# Swapping side chains in an antibody against a ParB family protein

The target is a ParB/RepB/Spo0J family partition protein from Actinoplanes, possibly a single domain of it.

Target sequence: MSEPVEIRLDRLLFPRPVPAGCDWAVIGLWVTHQRKTSSPVDPPIVVRPEGDYYRIVDGRHRTIAGHLAGRDAIAAIVEPNDE

Starting antibody Fv, numbered sequentially along its heavy (H:) and light (L:) chains: VH: DVQLQESGPSLVKPSQTLSLTCSVTGDLISRSEWSWIRKFPGNRLEYMGYVSSSGQTQYNPSLKSRISITRDTSKNQYYLDLNSVTTEDTATYYCANDPYGYWGQGTLVTVSA VL: DIVLTQSPATLSVTPGNSVSLSCRASQSVFFFLHWYQQKSHESPRLLIKFAKELFSGIPSRFSGSGSGTDFTLSINSVETEDFGMYFCQQEQNDQLTFGGGTKLEIK

Predicted structure:
């Protein structure tokens, strides 16, 4: 099990299509939470490396909320590529 | 640094297929998303489509019946094929690395009898 | 489809003054809105991604604001190198479209 790392938001790639499959009420709750604390998001998001970026596997709501809450980074678990 | 360069014919006849190549240096095309965009006379930009790091494609619905974007990871190149062109397809064609915002220099393709 | 309307179509400014360029979406794109600059005979250059995030190497006189349907690109103290075309682009639901552009020209 990889330990979470902080990944800059400007290095994350959203799954496509964006933002299909989003629940904006859930996003709003995460915005409120992330504005009230500087603690790493829990659970961390899940990503895979893609060039100089990371593709989001799980955590688009938390990531969108991080952008809207003005964060610079988000806690993530990096899964290796299986190619 | 990532660099993109378009290549292909500058003149294509109506009803033919427009075929362009984007050569990429400074990154592996298997690791990122790669797009084609065109700019019409009069400065209107149109997003044509992309190929993802996994090789999946998405196309602008207005072009879906005519467009194909493919890649050759061994050559680090990706391609645009646009079938059945008309004079309305005259434009400057750009390849671009999405979401990084790096663009090629563009190549003007004129469709004329 | 999502239509992006940029205004004004042309903006004349004396270097040193500040300007704001508008992009309005026909439906919400949340923060999935990007700004590009294109000078004559050059390719477009990404300035701002995700409404507010300054792209690497872009001078800090550029800034972005807004979310949902109403977005603004601001240039504080315009320099002579800033003249050219400015486009917004959105990617909500993979419906990637561009605005019609604003031409920034010397007054």
């Amino acid at each position: 099990m990889s330990e979470p790392v902080e990944i800059r938001l400007d290095r994350l790639l959203f799954p496509r299509p964006v933002p299909a499959g989003c629940d904006w009420a859930v996003i709003g709750l995460w915005v409120t939470h992330q504005r009230k604390t500087s603690s790493p998001v829990d659970p961390p998001i899940v990503v895979r490396p893609e060039g100089d970026y990371y593709r989001i596997v799980d955590g688009r709501h938390r990531t969108i909320a991080g952008h809207l809450a003005g964060r610079d980074a988000i806690a993530a678990i990096v899964e290796p590529n299986d190619e | 640094d990532v660099q993109l360069q378009e290549s292909g014919p500058s003149l294509v006849k109506p009803s033919q297929t427009l075929s362009l190549t984007c050569s990429v240096t400074g990154d592996l095309i298997s690791r990122s998303e790669w797009s084609w965009i065109r700019k019409f006379p009069g400065n209107r930009l149109e997003y044509m489509g992309y190929v993802s790091s996994s090789g999946q494609t998405q196309y602008n619905p207005s072009l879906k019946s005519r467009i194909s974007i493919t890649r050759d990871t061994s050559k680090n190149q990706y391609y645009l094929d646009l079938n059945s062109v008309t004079t309305e397809d005259t434009a400057t064609y750009y390849c671009a690395n999405d979401p990084y915002g790096y663009w090629g220099q563009g190549t003007l393709v004129t469709v004329s009898a | 489809d999502i239509v992006l309307t940029q205004s004004p179509a042309t903006l004349s400014v004396t270097p040193g003054n500040s300007v704001s360029l508008s992009c309005r979406a026909s439906q919400s794109v949340f923060f999935f809105l990007h700004w590009y600059q294109q000078k004559s005979h050059e390719s477009p250059r990404l300035l701002i991604k995700f409404a507010k995030e300054l792209f690497s190497g872009i001078p800090s006189r550029f800034s972005g604001s807004g979310s949902g349907t109403d977005f603004t690109l601001s240039i504080n103290s315009v320099e002579t190198e800033d003249f050219g075309m400015y486009f917004c682009q959105q990617e909500q639901n993979d419906q990637l479209t561009f605005g019609g552009g604003t031409k920034l020209e010397i007054k």

All structures and outcomes here are computed predictions, which real binding may not follow.

## L: phenylalanine 32 to asparagine

L:Phe32 rests against the target's Phe14, Val18 and Ile64. Can a small amide replace it?

The swap is a predicted loss against the starting antibody, our working design. The mutant cannot be placed reliably, perhaps because asparagine covers this hydrophobic patch poorly.

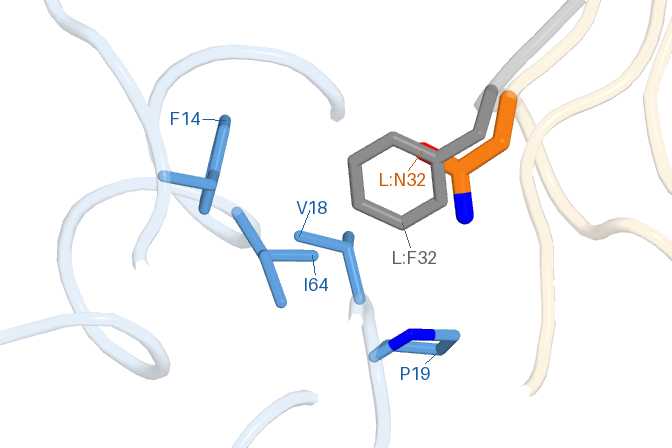
L: phenylalanine 32 (gray) to asparagine (orange), overlaid on the earlier pose, with target Phe14, Val18, Pro19 and Ile64 (blue). Throughout, dashed lines are the polar contacts of just the one model drawn; the text goes by what most predictions agree on, which may be fewer bonds.

## L: lysine 49 to proline

Framework residue L:Lys49 only grazes the target's Asp10 and Tyr53. Is it free to become proline?

Proline is predicted to be damaging, and the binding position becomes uncertain. Its rigid ring may distort the backbone leading into CDR-L2.

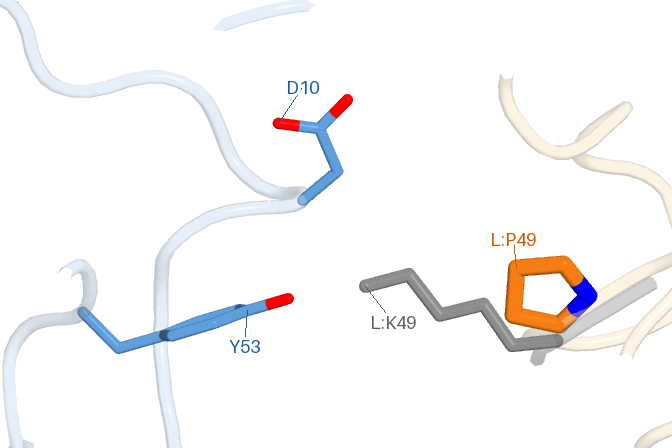
L: lysine 49 to proline, overlaid on the earlier pose, with target Asp10 and Tyr53.

## H: serine 32 to aspartate

H:Ser32 has no consistent target partner. What does a negative charge do here?

This mutant is predicted to bind more weakly and finds no dependable pose. Repulsion from the target's nearby Glu50 is one possibility.

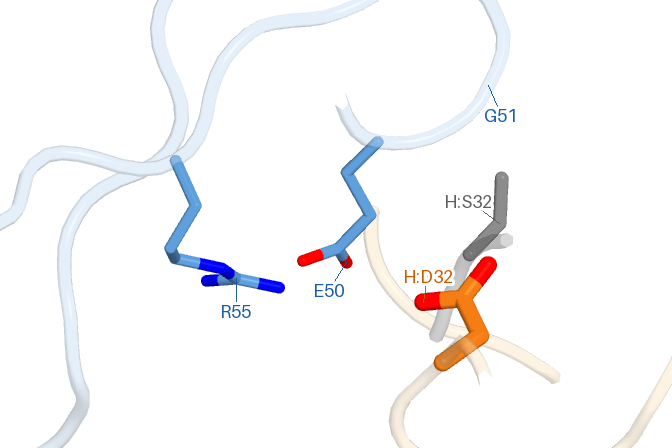
H: serine 32 to aspartate, with target Glu50, Gly51 and Arg55.

## L: phenylalanine 30 to glutamine

L:Phe30 lies against the target's Trp24. Will glutamine serve as well?

The mutant is inferior by the score, with its placement in doubt. Tryptophan's broad face probably prefers an aromatic neighbor to a flexible amide.

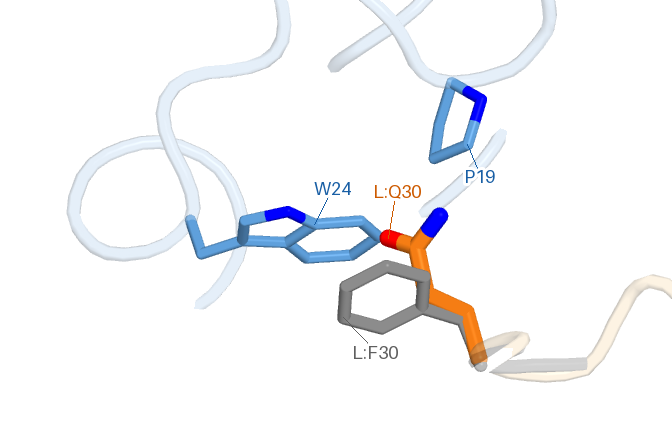
L: phenylalanine 30 to glutamine, overlaid on the earlier pose, with target Pro19 and Trp24.

## H: proline 99 to glutamine and tyrosine 100 to arginine

In CDR-H3, H:Pro99 brushes the target's Leu13, and H:Tyr100 leans on its Tyr53. What happens when both become flexible and polar?

The result is a large predicted gain, and both swaps enter the working design. H:Gln99 hydrogen-bonds to Arg55 and the Phe14 backbone while touching Arg16. H:Arg100 lies against Leu13 and Tyr53. Nearby, H:Ser32 now hydrogen-bonds to Glu50, and H:Arg31 reaches Asn81. The new hydrogen bonds may help, but neither swap can be credited alone.

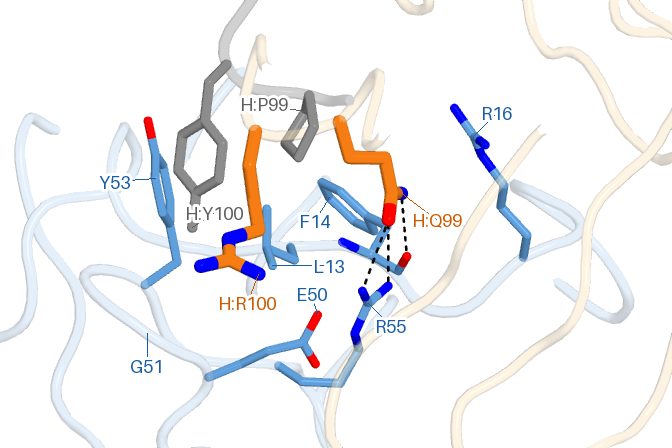
H: proline 99 to glutamine and tyrosine 100 to arginine, with target Leu13, Phe14, Arg16, Tyr53 and Arg55.

## H: tyrosine 50 to leucine and L: leucine 96 to lysine

H:Tyr50 and L:Leu96 both flank the target's Arg16. How does it take to new neighbors?

Together they bring a predicted loss and are dropped. H:Leu50 still touches Arg16, but L:Lys96 puts a positive charge beside it. Arg16 gains a salt bridge to H:Glu33 and loses its hydrogen bond to H:Tyr47. Repulsion is plausible, though either swap could be responsible.

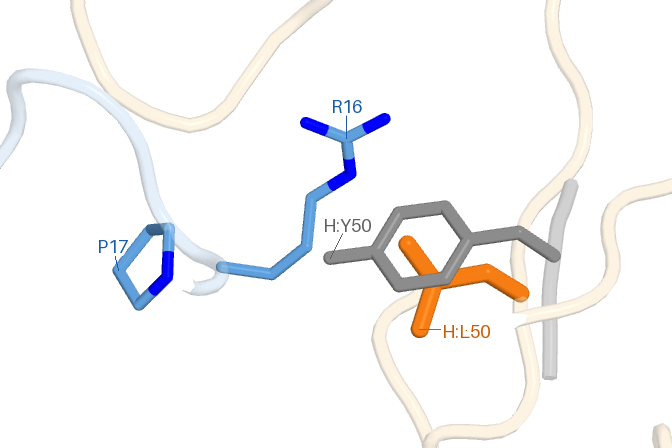
H: tyrosine 50 to leucine, with target Arg16 and Pro17.

## H: arginine 100 to phenylalanine and L: phenylalanine 30 to threonine

H:Arg100 contacts the target's Leu13 and Tyr53, and L:Phe30 its Trp24. Can one site gain a ring while the other loses one?

This mutant is predicted to bind far more weakly, with no trustworthy pose. Losing the aromatic partner of Trp24 may contribute, as with glutamine, but the swaps cannot be separated.

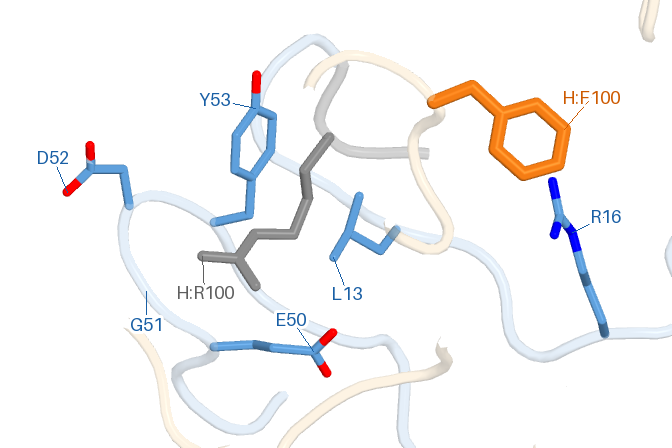
H: arginine 100 to phenylalanine, overlaid on the earlier pose, with target Leu13, Glu50 and Tyr53.

## L: glutamine 92 to leucine

L:Gln92 sits against the target's Pro19. Does a hydrophobic side chain suit it better?

The score is essentially unchanged, so glutamine stays. Leucine touches the same proline and reaches nothing new, suggesting that hydrophobicity alone adds little.

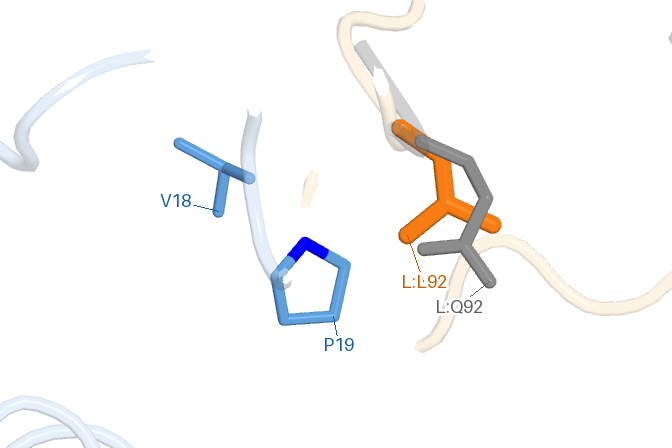
L: glutamine 92 to leucine, with target Val18 and Pro19.

## H: aspartate 98 to serine

H:Asp98 forms a salt bridge with the target's Arg16. Is a hydroxyl enough?

Serine is predicted to be damaging. It hardly reaches Arg16, and L:Phe32 slips off Phe14. H:Glu33 picks up a salt bridge to Arg16, but apparently cannot replace the one lost.

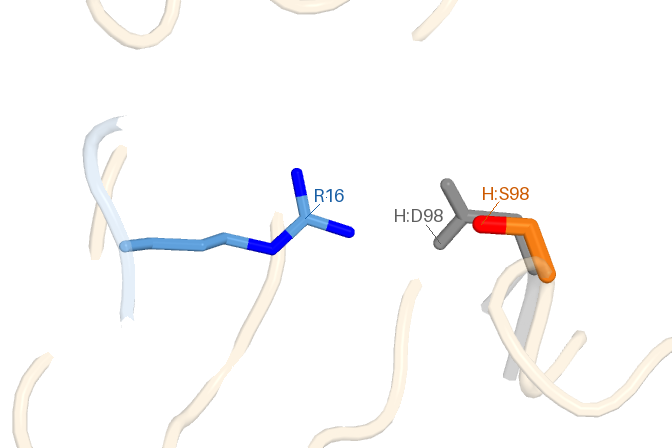
H: aspartate 98 to serine, with target Arg16.

## H: glutamate 33 to glutamine

H:Glu33 makes a salt bridge with the target's Arg55. How much does this charge matter?

Its removal is predicted to be tolerated, without earning a place in the working design. Glutamine only skims Arg16, Glu50 and Arg55, so this salt bridge seems more dispensable than that of H:Asp98.

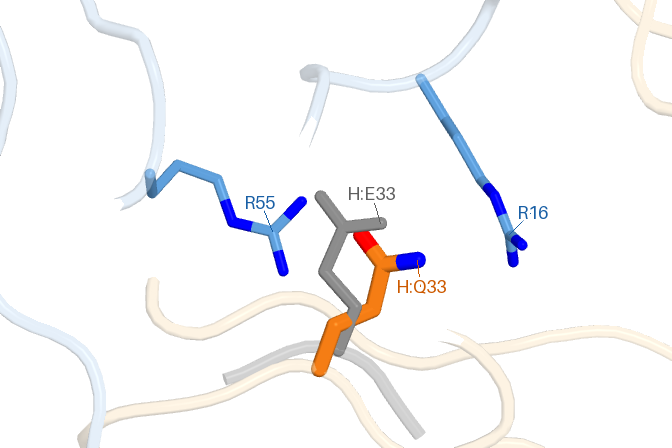
H: glutamate 33 to glutamine, with target Arg16 and Arg55.

## L: phenylalanine 30 to tyrosine

What if L:Phe30, still against the target's Trp24, acquires a hydroxyl?

The prediction is about level, and phenylalanine remains. Tyrosine keeps the Trp24 contact. Given the glutamine result, the ring is probably what counts.

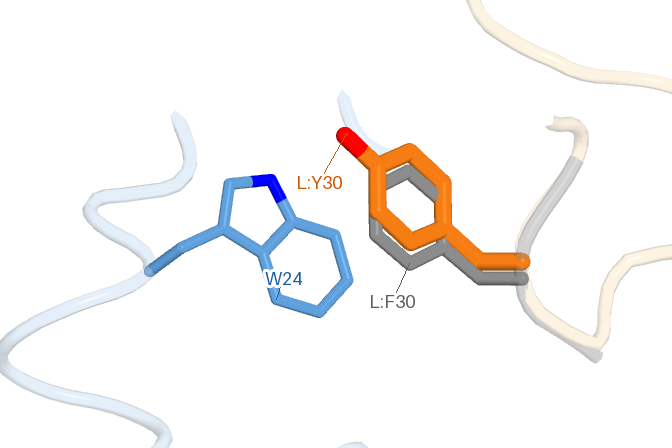
L: phenylalanine 30 to tyrosine, with target Trp24.

## H: glutamate 33 to aspartate

H:Glu33 both lies along the target's Arg55 and pairs with its charge. Can a shorter acid manage?

This swap is neutral by the score and is not adopted. Aspartate retains the salt bridge, while L:Asn93 gains a hydrogen bond to the Ala20 backbone. Neither length nor charge seems critical here.

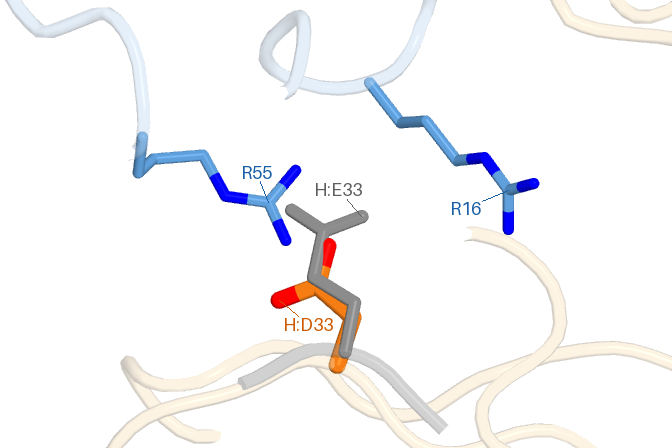
H: glutamate 33 to aspartate, with target Arg16 and Arg55.

## L: phenylalanine 50 to alanine

L:Phe50 touches the target's Phe14 and His67. What follows from removing its ring?

Alanine is predicted to be tolerated, though phenylalanine is kept. L:Ala50 has no lasting target contact, but L:Phe31 now meets Phe14 and L:Glu53 meets Asp10. These neighbors may compensate.

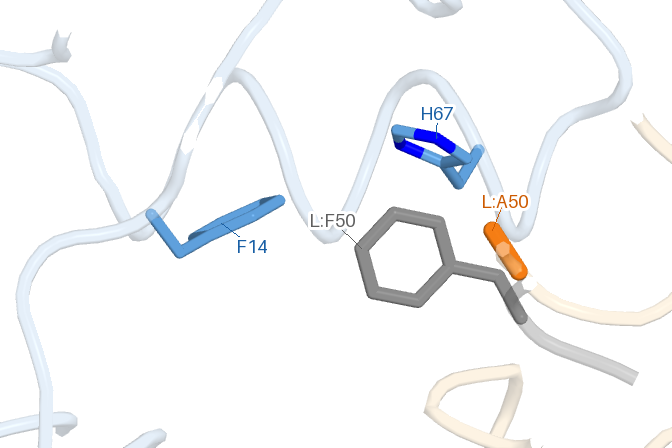
L: phenylalanine 50 to alanine, with target Phe14 and His67.

## H: arginine 100 to tryptophan

H:Arg100 spans the target's Leu13 and Tyr53. Would a broad ring do more?

The mutant is inferior by the score. Tryptophan hydrogen-bonds to Glu50 and touches Gly51 and Tyr53, but leaves Leu13. L:Phe32 also loses Phe14, and L:Asn93 loses its backbone hydrogen bond with Val18. The bulk may shift the antibody enough to outweigh the new contacts.

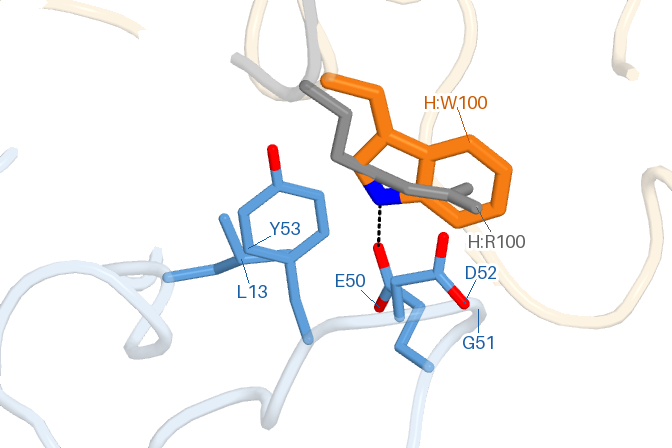
H: arginine 100 to tryptophan, with target Leu13, Glu50, Gly51 and Tyr53.

## H: arginine 100 to alanine

Could a methyl group take over from H:Arg100 beside the target's Leu13 and Tyr53?

The predicted loss is large. Alanine touches Tyr53 and hydrogen-bonds to it through its own backbone, but misses Leu13. Tryptophan also lacks that contact, so arginine's flexible reach may matter, perhaps along with its charge.

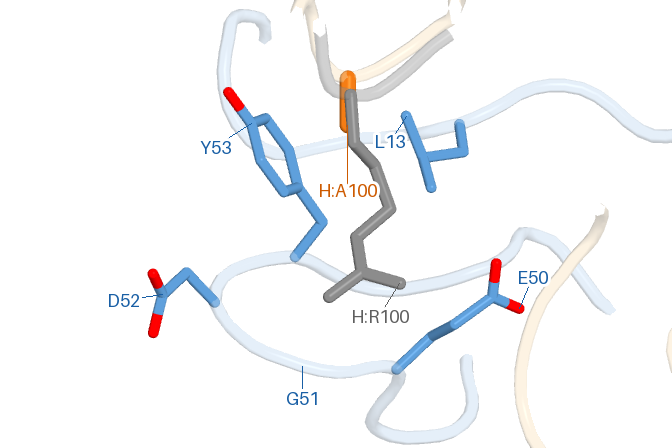
H: arginine 100 to alanine, with target Leu13, Glu50 and Tyr53.

## L: glutamine 92 to phenylalanine

L:Gln92 still rests on the target's Pro19. Will a ring behave differently from leucine?

Phenylalanine is predicted to be advantageous and joins the working design. It keeps Pro19 and extends to Trp24, which leucine does not. That reach likely explains the gain, despite the loss of other contacts, including the backbone hydrogen bond between L:Asn93 and Val18.

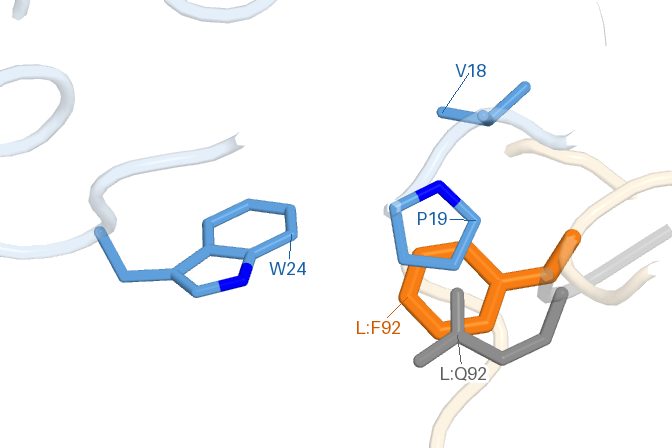
L: glutamine 92 to phenylalanine, with target Val18, Pro19 and Trp24.

## L: glutamate 53 to tyrosine

L:Glu53 hydrogen-bonds to the target's His67 and lies against its Asp10. How does an uncharged ring fare?

This mutant is predicted to bind more tightly and becomes the working design. Tyrosine keeps Asp10 but gives up the His67 hydrogen bond. L:Phe50 now touches Asp10, L:Phe30 reaches Leu68, and H:Gln99 meets Leu13. Removing one acid from beside another probably helps, as may the added packing.

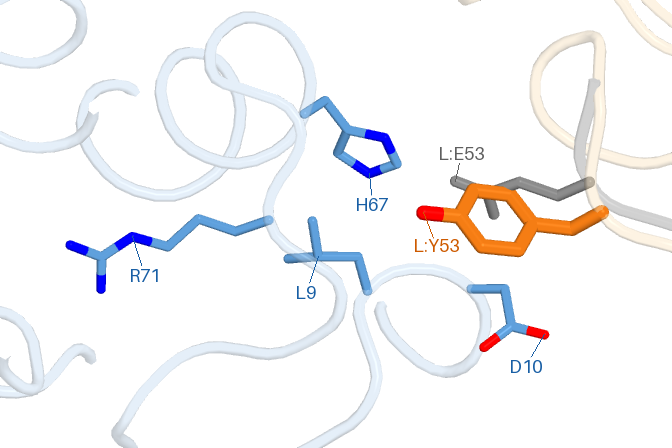
L: glutamate 53 to tyrosine, with target Leu9, Asp10, His67 and Arg71.

## What the target wants

The best design carries H:Gln99, H:Arg100, L:Tyr53 and L:Phe92. It is far superior to the start by the score, and its interface is modelled with confidence.

Final sequences: VH: DVQLQESGPSLVKPSQTLSLTCSVTGDLISRSEWSWIRKFPGNRLEYMGYVSSSGQTQYNPSLKSRISITRDTSKNQYYLDLNSVTTEDTATYYCANDQRGYWGQGTLVTVSA VL: DIVLTQSPATLSVTPGNSVSLSCRASQSVFFFLHWYQQKSHESPRLLIKFAKYLFSGIPSRFSGSGSGTDFTLSINSVETEDFGMYFCQQEFNDQLTFGGGTKLEIK

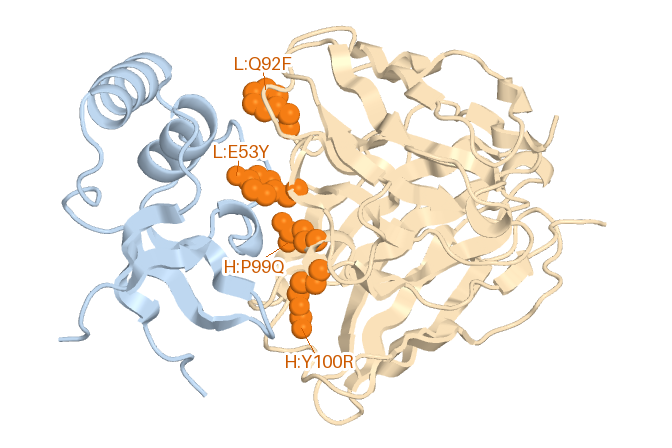
The final complex, with the target pale blue, the antibody pale orange and the swapped side chains as orange spheres.

The predictions favor acidic and polar partners around the target's Arg16: salt bridges from H:Asp98 and L:Glu91, and hydrogen bonds from H:Tyr47 and H:Tyr50. Alongside, H:Gln99 bonds to Arg55 and the Phe14 backbone, and the long H:Arg100 spans Leu13 and Tyr53.

On the light chain, they favor aromatic rings: positions 30 and 92 against Trp24, L:Phe31 and L:Phe32 over Phe14 and Ile64, and an uncharged L:Tyr53 beside Asp10. H:Glu33 and L:Phe50 appear more forgiving.

They argue against polar amides at L:30 and L:32, proline at L:49, aspartate at H:32, serine at H:98, and alanine or tryptophan at H:100. A positive charge beside Arg16 is also suspect, though it was never tested alone.